# Side-chain swaps in a minibinder against a Polaribacter ECF-type sigma factor sensor

The target was a Polaribacter protein annotated as a sensor of an ECF-type sigma factor, or possibly one domain of it.

Target sequence: MKTLITCLFLTITFGFSSIAQERNESREKIKALKIAYLTEQLALTTNEAEKFWPIYNAFDKEQHELRSKQRFEMRKALRKEGAYDAMDEKEAEKLINLKLATDKQLHESEKEFIQKISSIISFKKIIKLQMAEIEFGRKLLKKYNQRDKKE

Starting binder, 67 residues: PPPFSNLEELKILLLFNSNQPPYFIQDVAIEIIAVLDSDEDEDPETLEISREMLEFLERVMERLRSL

The predicted pose of the binder on its target:
Amino acid sequence: MKTLITCLFLTITFGFSSIAQERNESREKIKALKIAYLTEQLALTTNEAEKFWPIYNAFDKEQHELRSKQRFEMRKALRKEGAYDAMDEKEAEKLINLKLATDKQLHESEKEFIQKISSIISFKKIIKLQMAEIEFGRKLLKKYNQRDKKE
Amino acid sequence: PPPFSNLEELKILLLFNSNQPPYFIQDVAIEIIAVLDSDEDEDPETLEISREMLEFLERVMERLRSL
């Protein structure tokens, strides 16, 4: 009697959870692709990789969180009808101050990262890391735009 | 929720984060790709806007590379 209704409700609930899970799985796949690409580009030895990845992952997470917070606040301000034109002076001041604070925090985070990692990999590999991160972004965009155009 | 509601919002966010455009572009691209990978469960308008945004980000990245 109510067993069919309960099963249907659970199926609907799992469906909504499935969307969030699929998005998270997609992000994890891309992260795995990035790790593989950076390992190859840096020619990390097993010993280097073992020491590098915990430090890099903490740095990357901090960078992402700082950029995401700034993006979230700007996005919230732009959701008002009229977008930029509807932004009042107090909101604009807050966003400018947030940008300045974020830029400072991103710089300090990167400085600390370079200090930690320079004992593990050479400065030439640190430059290669920065080049490889930009190139990974380019390859990712090209791959997924090419994928959408195929049948 | 979708990462962005329209292309104009994305353009403004890109300009505001101009100090690190490649990292901002990558962050946003990953979120857009997550939406596109969930396409069976997303509404068609969201998917269409997401594809437009990803193509726009690629054009910006290509112009940055040509500098």

The site was almost entirely helical. The binder's first helix lay against target Met74, Arg75 and Leu78, its second crossed Arg23, Arg27, Ile30 and Arg67, and its third followed Arg138, Leu141 and Asn145. All structures and binding outcomes described here were computed, not measured. Each mutant was built on the running best and compared with it, and all swaps were in the binder.

## Methionine 61 to leucine

For this binder, methionine 61 to leucine was predicted to hinder binding. Leucine kept methionine's contacts with target Arg138 and Leu141 and added Gly137, but binder Tyr23 lost its hydrogen bond to target Glu133. The branched side chain may have shifted how the helices sat.

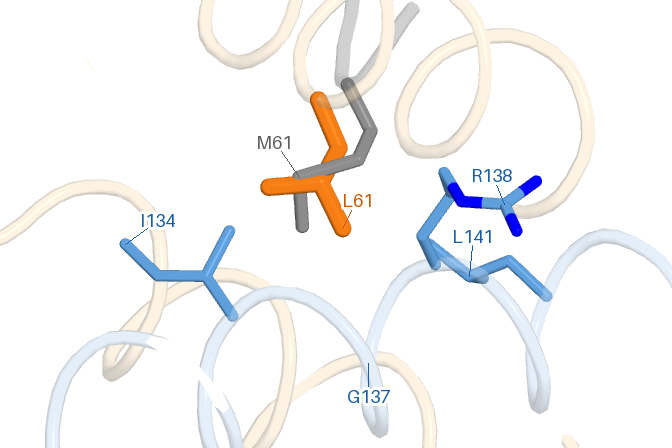
Methionine 61 to leucine, with the old side chain in gray, the new one in orange, and target Ile134, Gly137, Arg138 and Leu141 in blue. Dashes in these pictures mark polar contacts in a single prediction; the text counts only contacts that most of the models share.

## Glutamine 20 to asparagine

Upon swapping glutamine 20 to asparagine, the modelled complex formed about as readily. This loop glutamine had only grazed target Gln63, Arg67 and Leu106, and the shorter asparagine made no lasting contact, so there was probably little to lose.

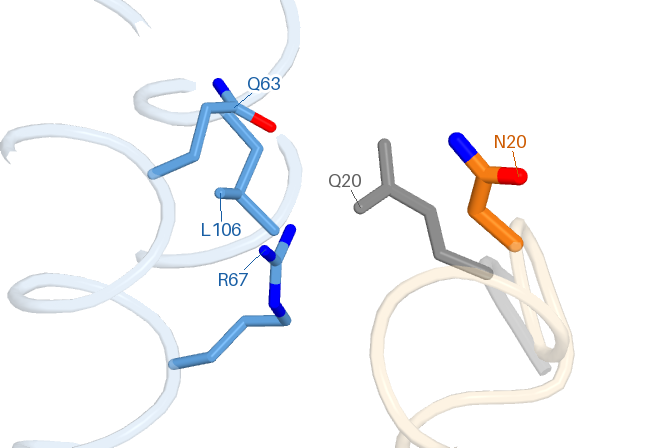
Glutamine 20 to asparagine, with target Gln63, Arg67 and Leu106.

## Asparagine 17 to histidine and isoleucine 30 to aspartate

Swapped into the running best, asparagine 17 to histidine and isoleucine 30 to aspartate impaired predicted binding. Histidine gained a hydrogen bond to target Gln70, but aspartate gave up isoleucine's packing against target Arg27 and Ile30. A charge beside that hydrophobic patch was a plausible cost, though neither swap was tested alone.

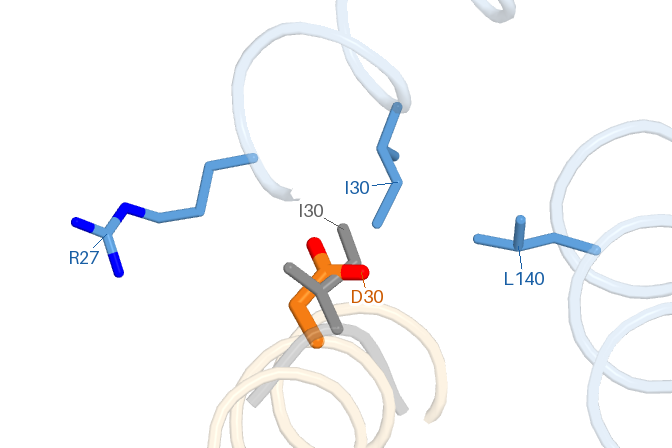
Isoleucine 30 to aspartate, with target Arg27, Ile30 and Leu140.

## Glutamate 9 to arginine and isoleucine 33 to leucine

Per the model, binding after glutamate 9 to arginine and isoleucine 33 to leucine moved sharply downward. Glutamate had formed a salt bridge with target Arg75, and isoleucine had rested on target Ile30, Leu140 and Tyr144. The mutant could not be placed reliably, so charge repulsion and a poorer hydrophobic fit both remained conjectures.

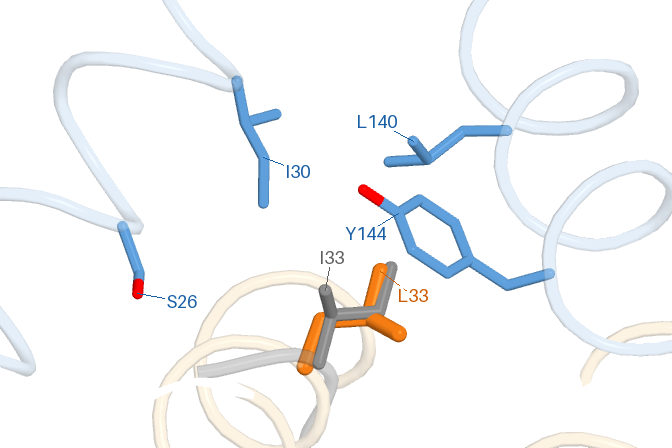
Isoleucine 33 to leucine, with target Ser26, Ile30, Leu140 and Tyr144.

## Leucine 13 to glutamine and tyrosine 23 to alanine

Leucine 13 to glutamine with tyrosine 23 to alanine likely made a tighter binder, and this mutant became the running best. Leucine had lain against target Met74, Arg75 and Leu78. Glutamine kept Met74 and used its amide to hydrogen-bond to the backbone of target Arg71. Alanine lost tyrosine's bond to target Glu133 but still touched Arg67, and binder Ser38 gained a bond to target Arg23. Either the new polar anchors or the reduced bulk could have contributed.

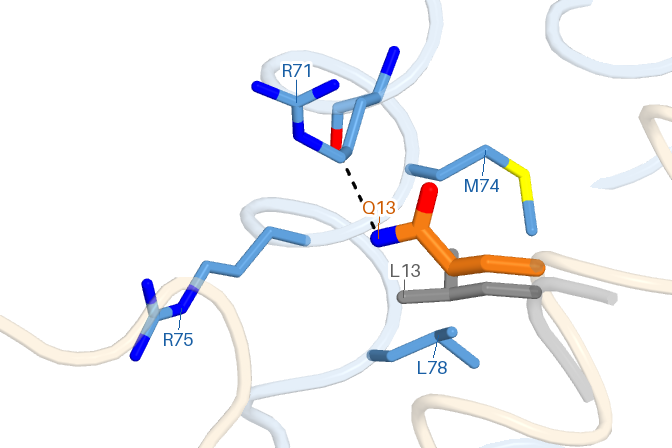
Leucine 13 to glutamine, with target Arg71, Met74, Arg75 and Leu78.

## Proline 3 to phenylalanine, serine 38 to glutamine and aspartate 41 to valine

For this binder, proline 3 to phenylalanine, serine 38 to glutamine and aspartate 41 to valine were together about neutral for predicted binding. Position 3 bonded to target Arg75 through its backbone with either side chain. Glutamine traded serine's hydrogen bond for packing on target Glu22 and Arg23. Valine removed a like charge near Glu22 but loosened contact with target Ile19, so gains and losses may have cancelled.

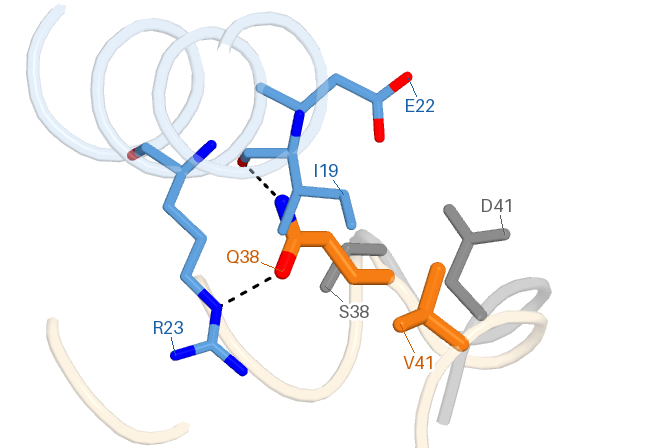
Serine 38 to glutamine and aspartate 41 to valine, with target Ile19, Glu22 and Arg23.

## Glutamate 40 to leucine and leucine 54 to glutamine

Upon swapping glutamate 40 to leucine and leucine 54 to glutamine, the modelled complex formed far less readily. Leu40 replaced a like-charge approach to target Glu22 with packing on Ile19 and Glu22. Gln54 still met target Tyr144 and Asn145, but exchanged packing on Leu141 for a bond to its backbone, and binder Met61 also left Leu141. Lost hydrophobic cover there may have outweighed any electrostatic relief.

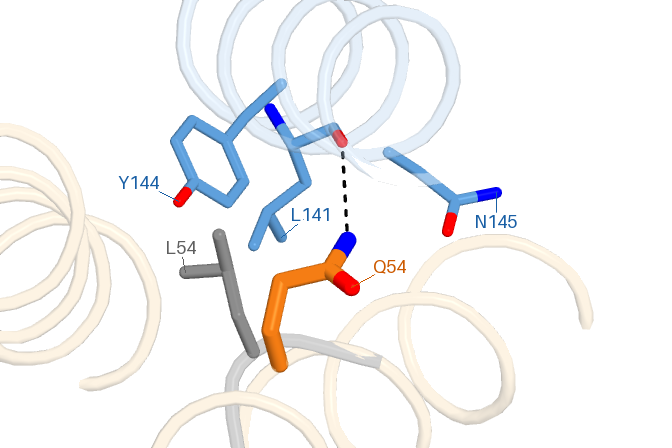
Leucine 54 to glutamine, with target Leu141, Tyr144 and Asn145.

## Alanine 23 to tryptophan

Swapped into the running best, alanine 23 to tryptophan impaired computed binding. Tryptophan kept the contact with target Arg67 and restored a hydrogen bond to Glu133, while binder Ser38 lost its bond to target Arg23. As with the original tyrosine, a large ring here coincided with the absence of that distant bond, suggesting that bulk altered the seating of the second helix.

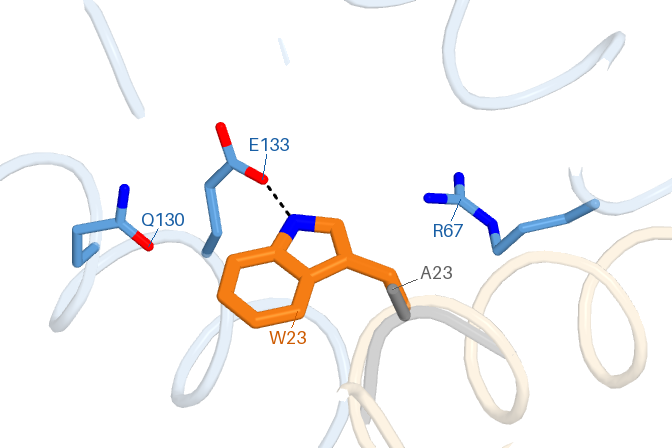
Alanine 23 to tryptophan, with target Arg67, Gln130 and Glu133.

## Leucine 57 to phenylalanine

Per the model, binding after leucine 57 to phenylalanine moved downward. Both side chains touched target Leu141, but with the ring present, binder Met61 moved from Leu141 to Ile134 and binder Leu54 stopped packing on target Asn145. The larger residue appeared to displace its neighbours on the third helix.

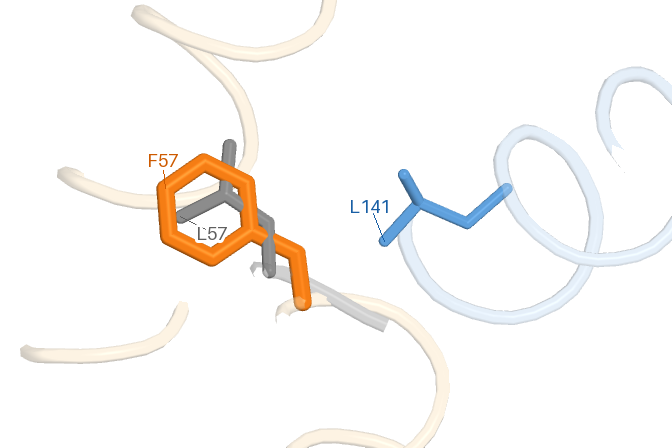
Leucine 57 to phenylalanine, with target Leu141.

## Glutamate 58 to valine

Glutamate 58 to valine likely made a looser binder. Valine retained the packing on target Leu141 and Asn145 but could not replace glutamate's hydrogen bond to Asn145, and the backbone bond from binder Leu54 to that residue also vanished. The asparagine seemed to need a polar partner.

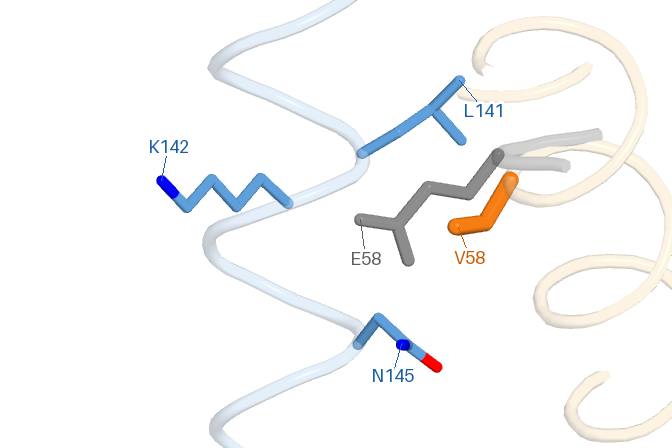
Glutamate 58 to valine, with target Leu141, Lys142 and Asn145.

## Phenylalanine 24 to tyrosine, alanine 34 to lysine and glutamate 62 to alanine

For this binder, phenylalanine 24 to tyrosine, alanine 34 to lysine and glutamate 62 to alanine were predicted to hinder binding severely. Tyrosine engaged target Arg67 and Arg71 more fully. However, lysine lost alanine's close fit against target Arg23 and Arg27, and Ala62 gave up the salt bridge to target Arg138. Either loss could have mattered, since a long cation suits two arginines poorly and alanine cannot pair with a charge.

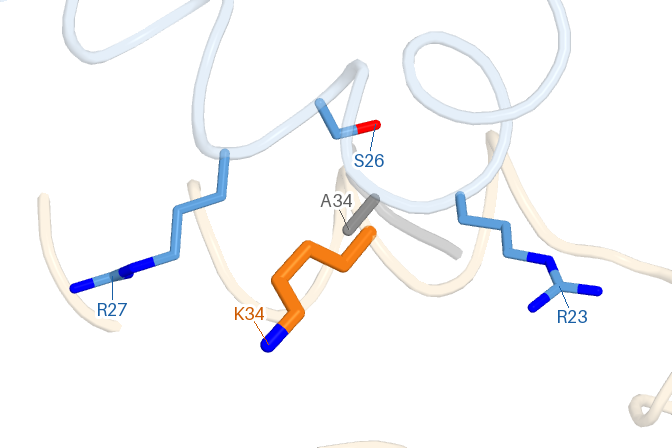
Alanine 34 to lysine, with target Arg23, Ser26 and Arg27.

## Isoleucine 12 to leucine, glutamate 31 to glutamine and aspartate 37 to methionine

Upon swapping isoleucine 12 to leucine, glutamate 31 to glutamine and aspartate 37 to methionine, the modelled complex formed less readily. Leucine added target Met74 to the contact with Leu78, and methionine lay against target Ser26 and Tyr144. Removing the two acids cost salt bridges to target Arg27 and Arg147 and a hydrogen bond to Ser26, for which the added packing apparently did not compensate.

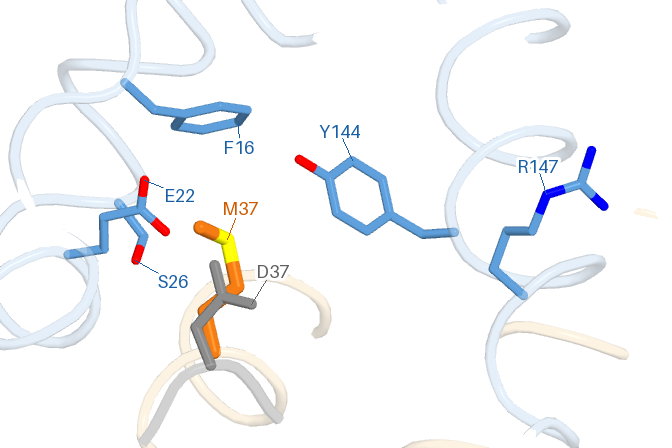
Aspartate 37 to methionine, with target Phe16, Glu22, Ser26, Tyr144 and Arg147.

## Leucine 57 to glutamine

Swapped into the running best, leucine 57 to glutamine greatly impaired predicted binding. Glutamine still touched target Leu141, and the contacts changed too little to explain the drop. Taken with the phenylalanine mutant, this suggested a need for both leucine's size and its hydrophobicity, perhaps partly for the binder's own fold.

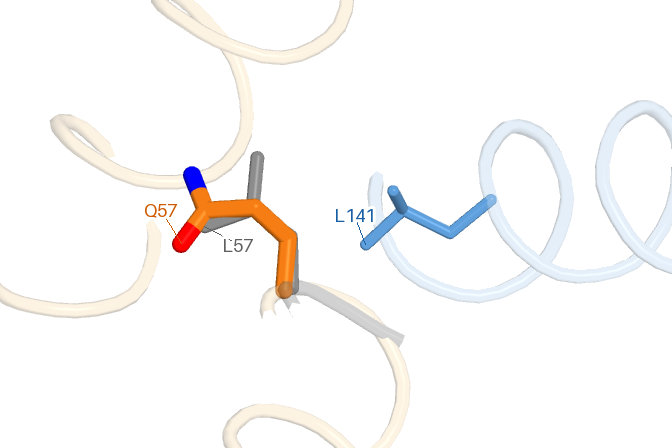
Leucine 57 to glutamine, with target Leu141.

## Arginine 65 to isoleucine

Per the model, binding after arginine 65 to isoleucine moved upward, and the swap was carried forward. Arginine had formed a salt bridge with target Glu135 but also sat close to the positive Arg138. Isoleucine packed against Arg138 and target Ile134, so relief of repulsion and a new hydrophobic contact probably outweighed the lost bridge.

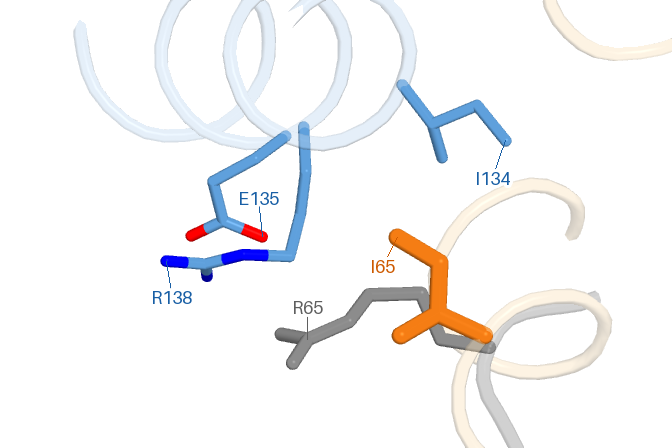
Arginine 65 to isoleucine, with target Ile134, Glu135 and Arg138.

## Arginine 51 to proline and leucine 54 to methionine

Arginine 51 to proline with leucine 54 to methionine likely made a much looser binder, and no dependable binding geometry emerged. Arginine had only brushed target Asn145 and Asp148, whereas leucine had covered target Leu141, Tyr144 and Asn145. Proline may have distorted the third helix, or methionine may have fitted that surface poorly.

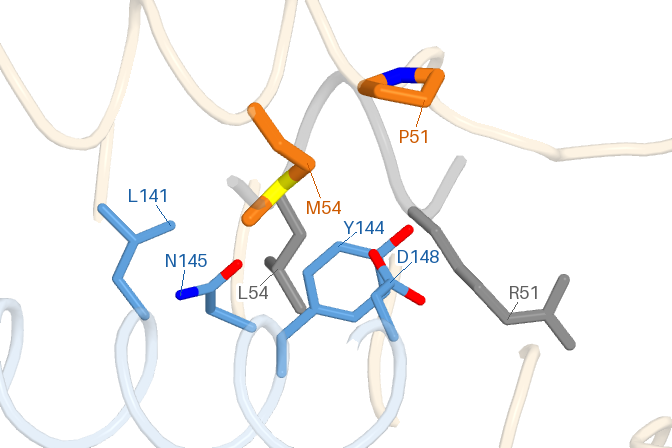
Leucine 54 to methionine and arginine 51 to proline, with target Leu141, Tyr144, Asn145 and Asp148.

## Glutamate 9 to lysine, glutamine 20 to histidine and alanine 34 to asparagine

For this binder, glutamate 9 to lysine, glutamine 20 to histidine and alanine 34 to asparagine were predicted to hinder binding strongly. Lysine met target Leu78 in place of the salt bridge to Arg75, and binder Pro2 and Pro3 lost their backbone bonds to that arginine. Histidine settled on target Leu106, while asparagine loosened alanine's contacts with target Arg23 and Arg27. The result echoed the earlier charge reversal at position 9 and enlargement at 34, although neither was ever isolated.

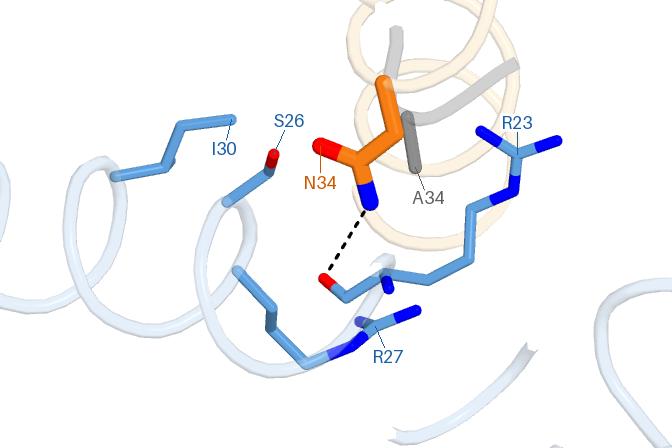
Alanine 34 to asparagine, with target Arg23, Ser26, Arg27 and Ile30.

## Asparagine 17 to aspartate and serine 38 to valine

Upon swapping asparagine 17 to aspartate and serine 38 to valine, the modelled complex formed less readily. Position 17 stayed only lightly engaged near target Gln70. Valine replaced serine's hydrogen bond to target Arg23 with packing on Glu22 and Arg23. Glutamine had made the same trade in a neutral mutant, so valine's nonpolar, branched side chain or the new charge at 17 was a likelier cause than the lost bond alone.

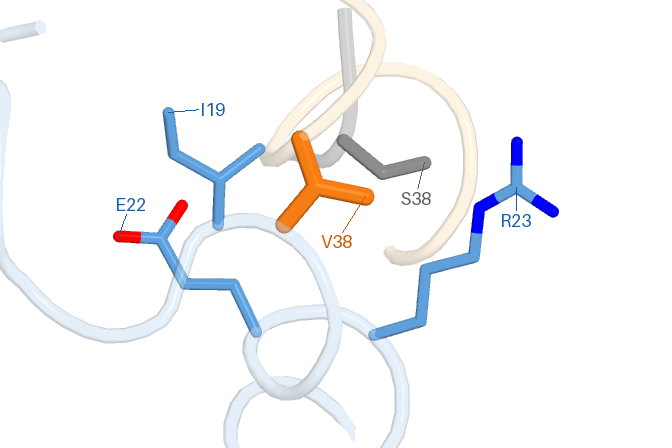
Serine 38 to valine, with target Ile19, Glu22 and Arg23.

## Methionine 61 to tyrosine

Swapped into the running best, methionine 61 to tyrosine left predicted binding essentially unaltered and was not retained. Tyrosine kept the contacts with target Gly137, Arg138 and Leu141, and added packing and a hydrogen bond to the backbone at Ile134. Possibly offsetting this, binder Pro22 lost contact with Ile134, and binder Gln26 lost its bond to the target Glu133 backbone.

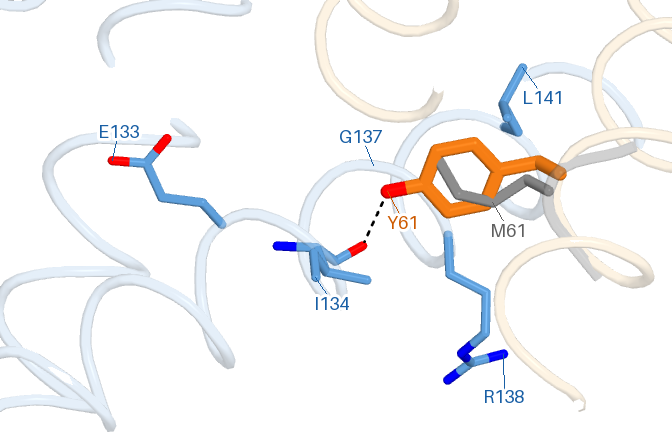
Methionine 61 to tyrosine, with target Glu133, Ile134, Gly137, Arg138 and Leu141.

## Serine 5 to aspartate, proline 22 to leucine and methionine 61 to tyrosine

Per the model, binding after serine 5 to aspartate, proline 22 to leucine and methionine 61 to tyrosine moved upward, giving a new running best. Serine had made no stable contact, whereas aspartate formed salt bridges with target Arg75 and Arg79. Tyr61 again bonded to the backbone of target Ile134, and Leu22 held the Ile134 contact that proline had lost in the tyrosine-only mutant. Because tyrosine alone was neutral, the gain appeared to need one or both of the other swaps.

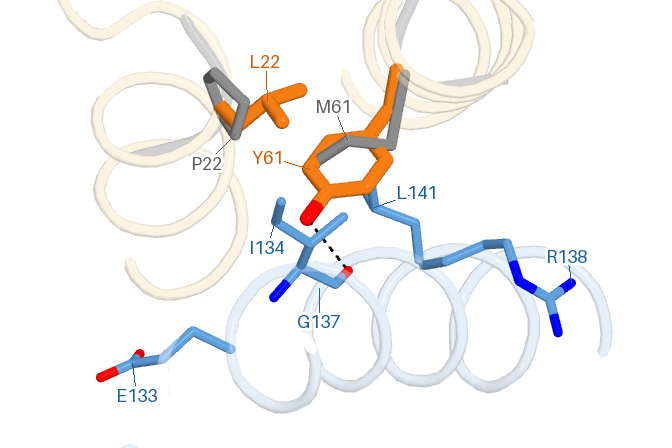
Methionine 61 to tyrosine and proline 22 to leucine, with target Glu133, Ile134, Gly137, Arg138 and Leu141.

## The final design and the target's preferences

The best design overall carried Asp5, Gln13, Leu22, Ala23, Tyr61 and Ile65. It was predicted to bind far better than the starting binder, with a confidently modelled interface.

Final sequence: PPPFDNLEELKIQLLFNSNQPLAFIQDVAIEIIAVLDSDEDEDPETLEISREMLEFLERVYERLISL

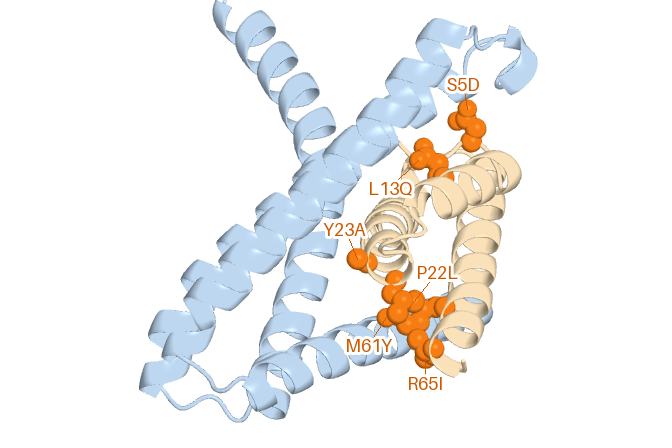
The final complex, with the target in pale blue, the binder in pale orange and side chains differing from the start as orange spheres.

The predictions favored acids facing the target's arginines: binder Asp5 and Glu9 at Arg75, Asp27 at Arg67, Glu31 at Arg27, Asp37 at Arg147 and Glu62 near Arg138. They also favored hydrophobic side chains at binder positions 30 and 33 over target Ile30, leucines at 54 and 57 near target Leu141, and nonpolar residues at 22 and 65 near target Ile134. Hydrogen bonds complemented this packing, from binder Glu58 to target Asn145 and from binder Gln13 to the target Arg71 backbone, while alanine suited binder positions 23 and 34.

Single swaps argued against tryptophan at 23, phenylalanine or glutamine at 57, valine at 58, leucine at 61 and arginine at 65. With less certainty, since the evidence came from combined swaps, the predictions also disfavored positive charge at 9, an acid at 30, larger residues at 34, loss of the acids at 31 and 37, proline at 51 and replacement of Leu54.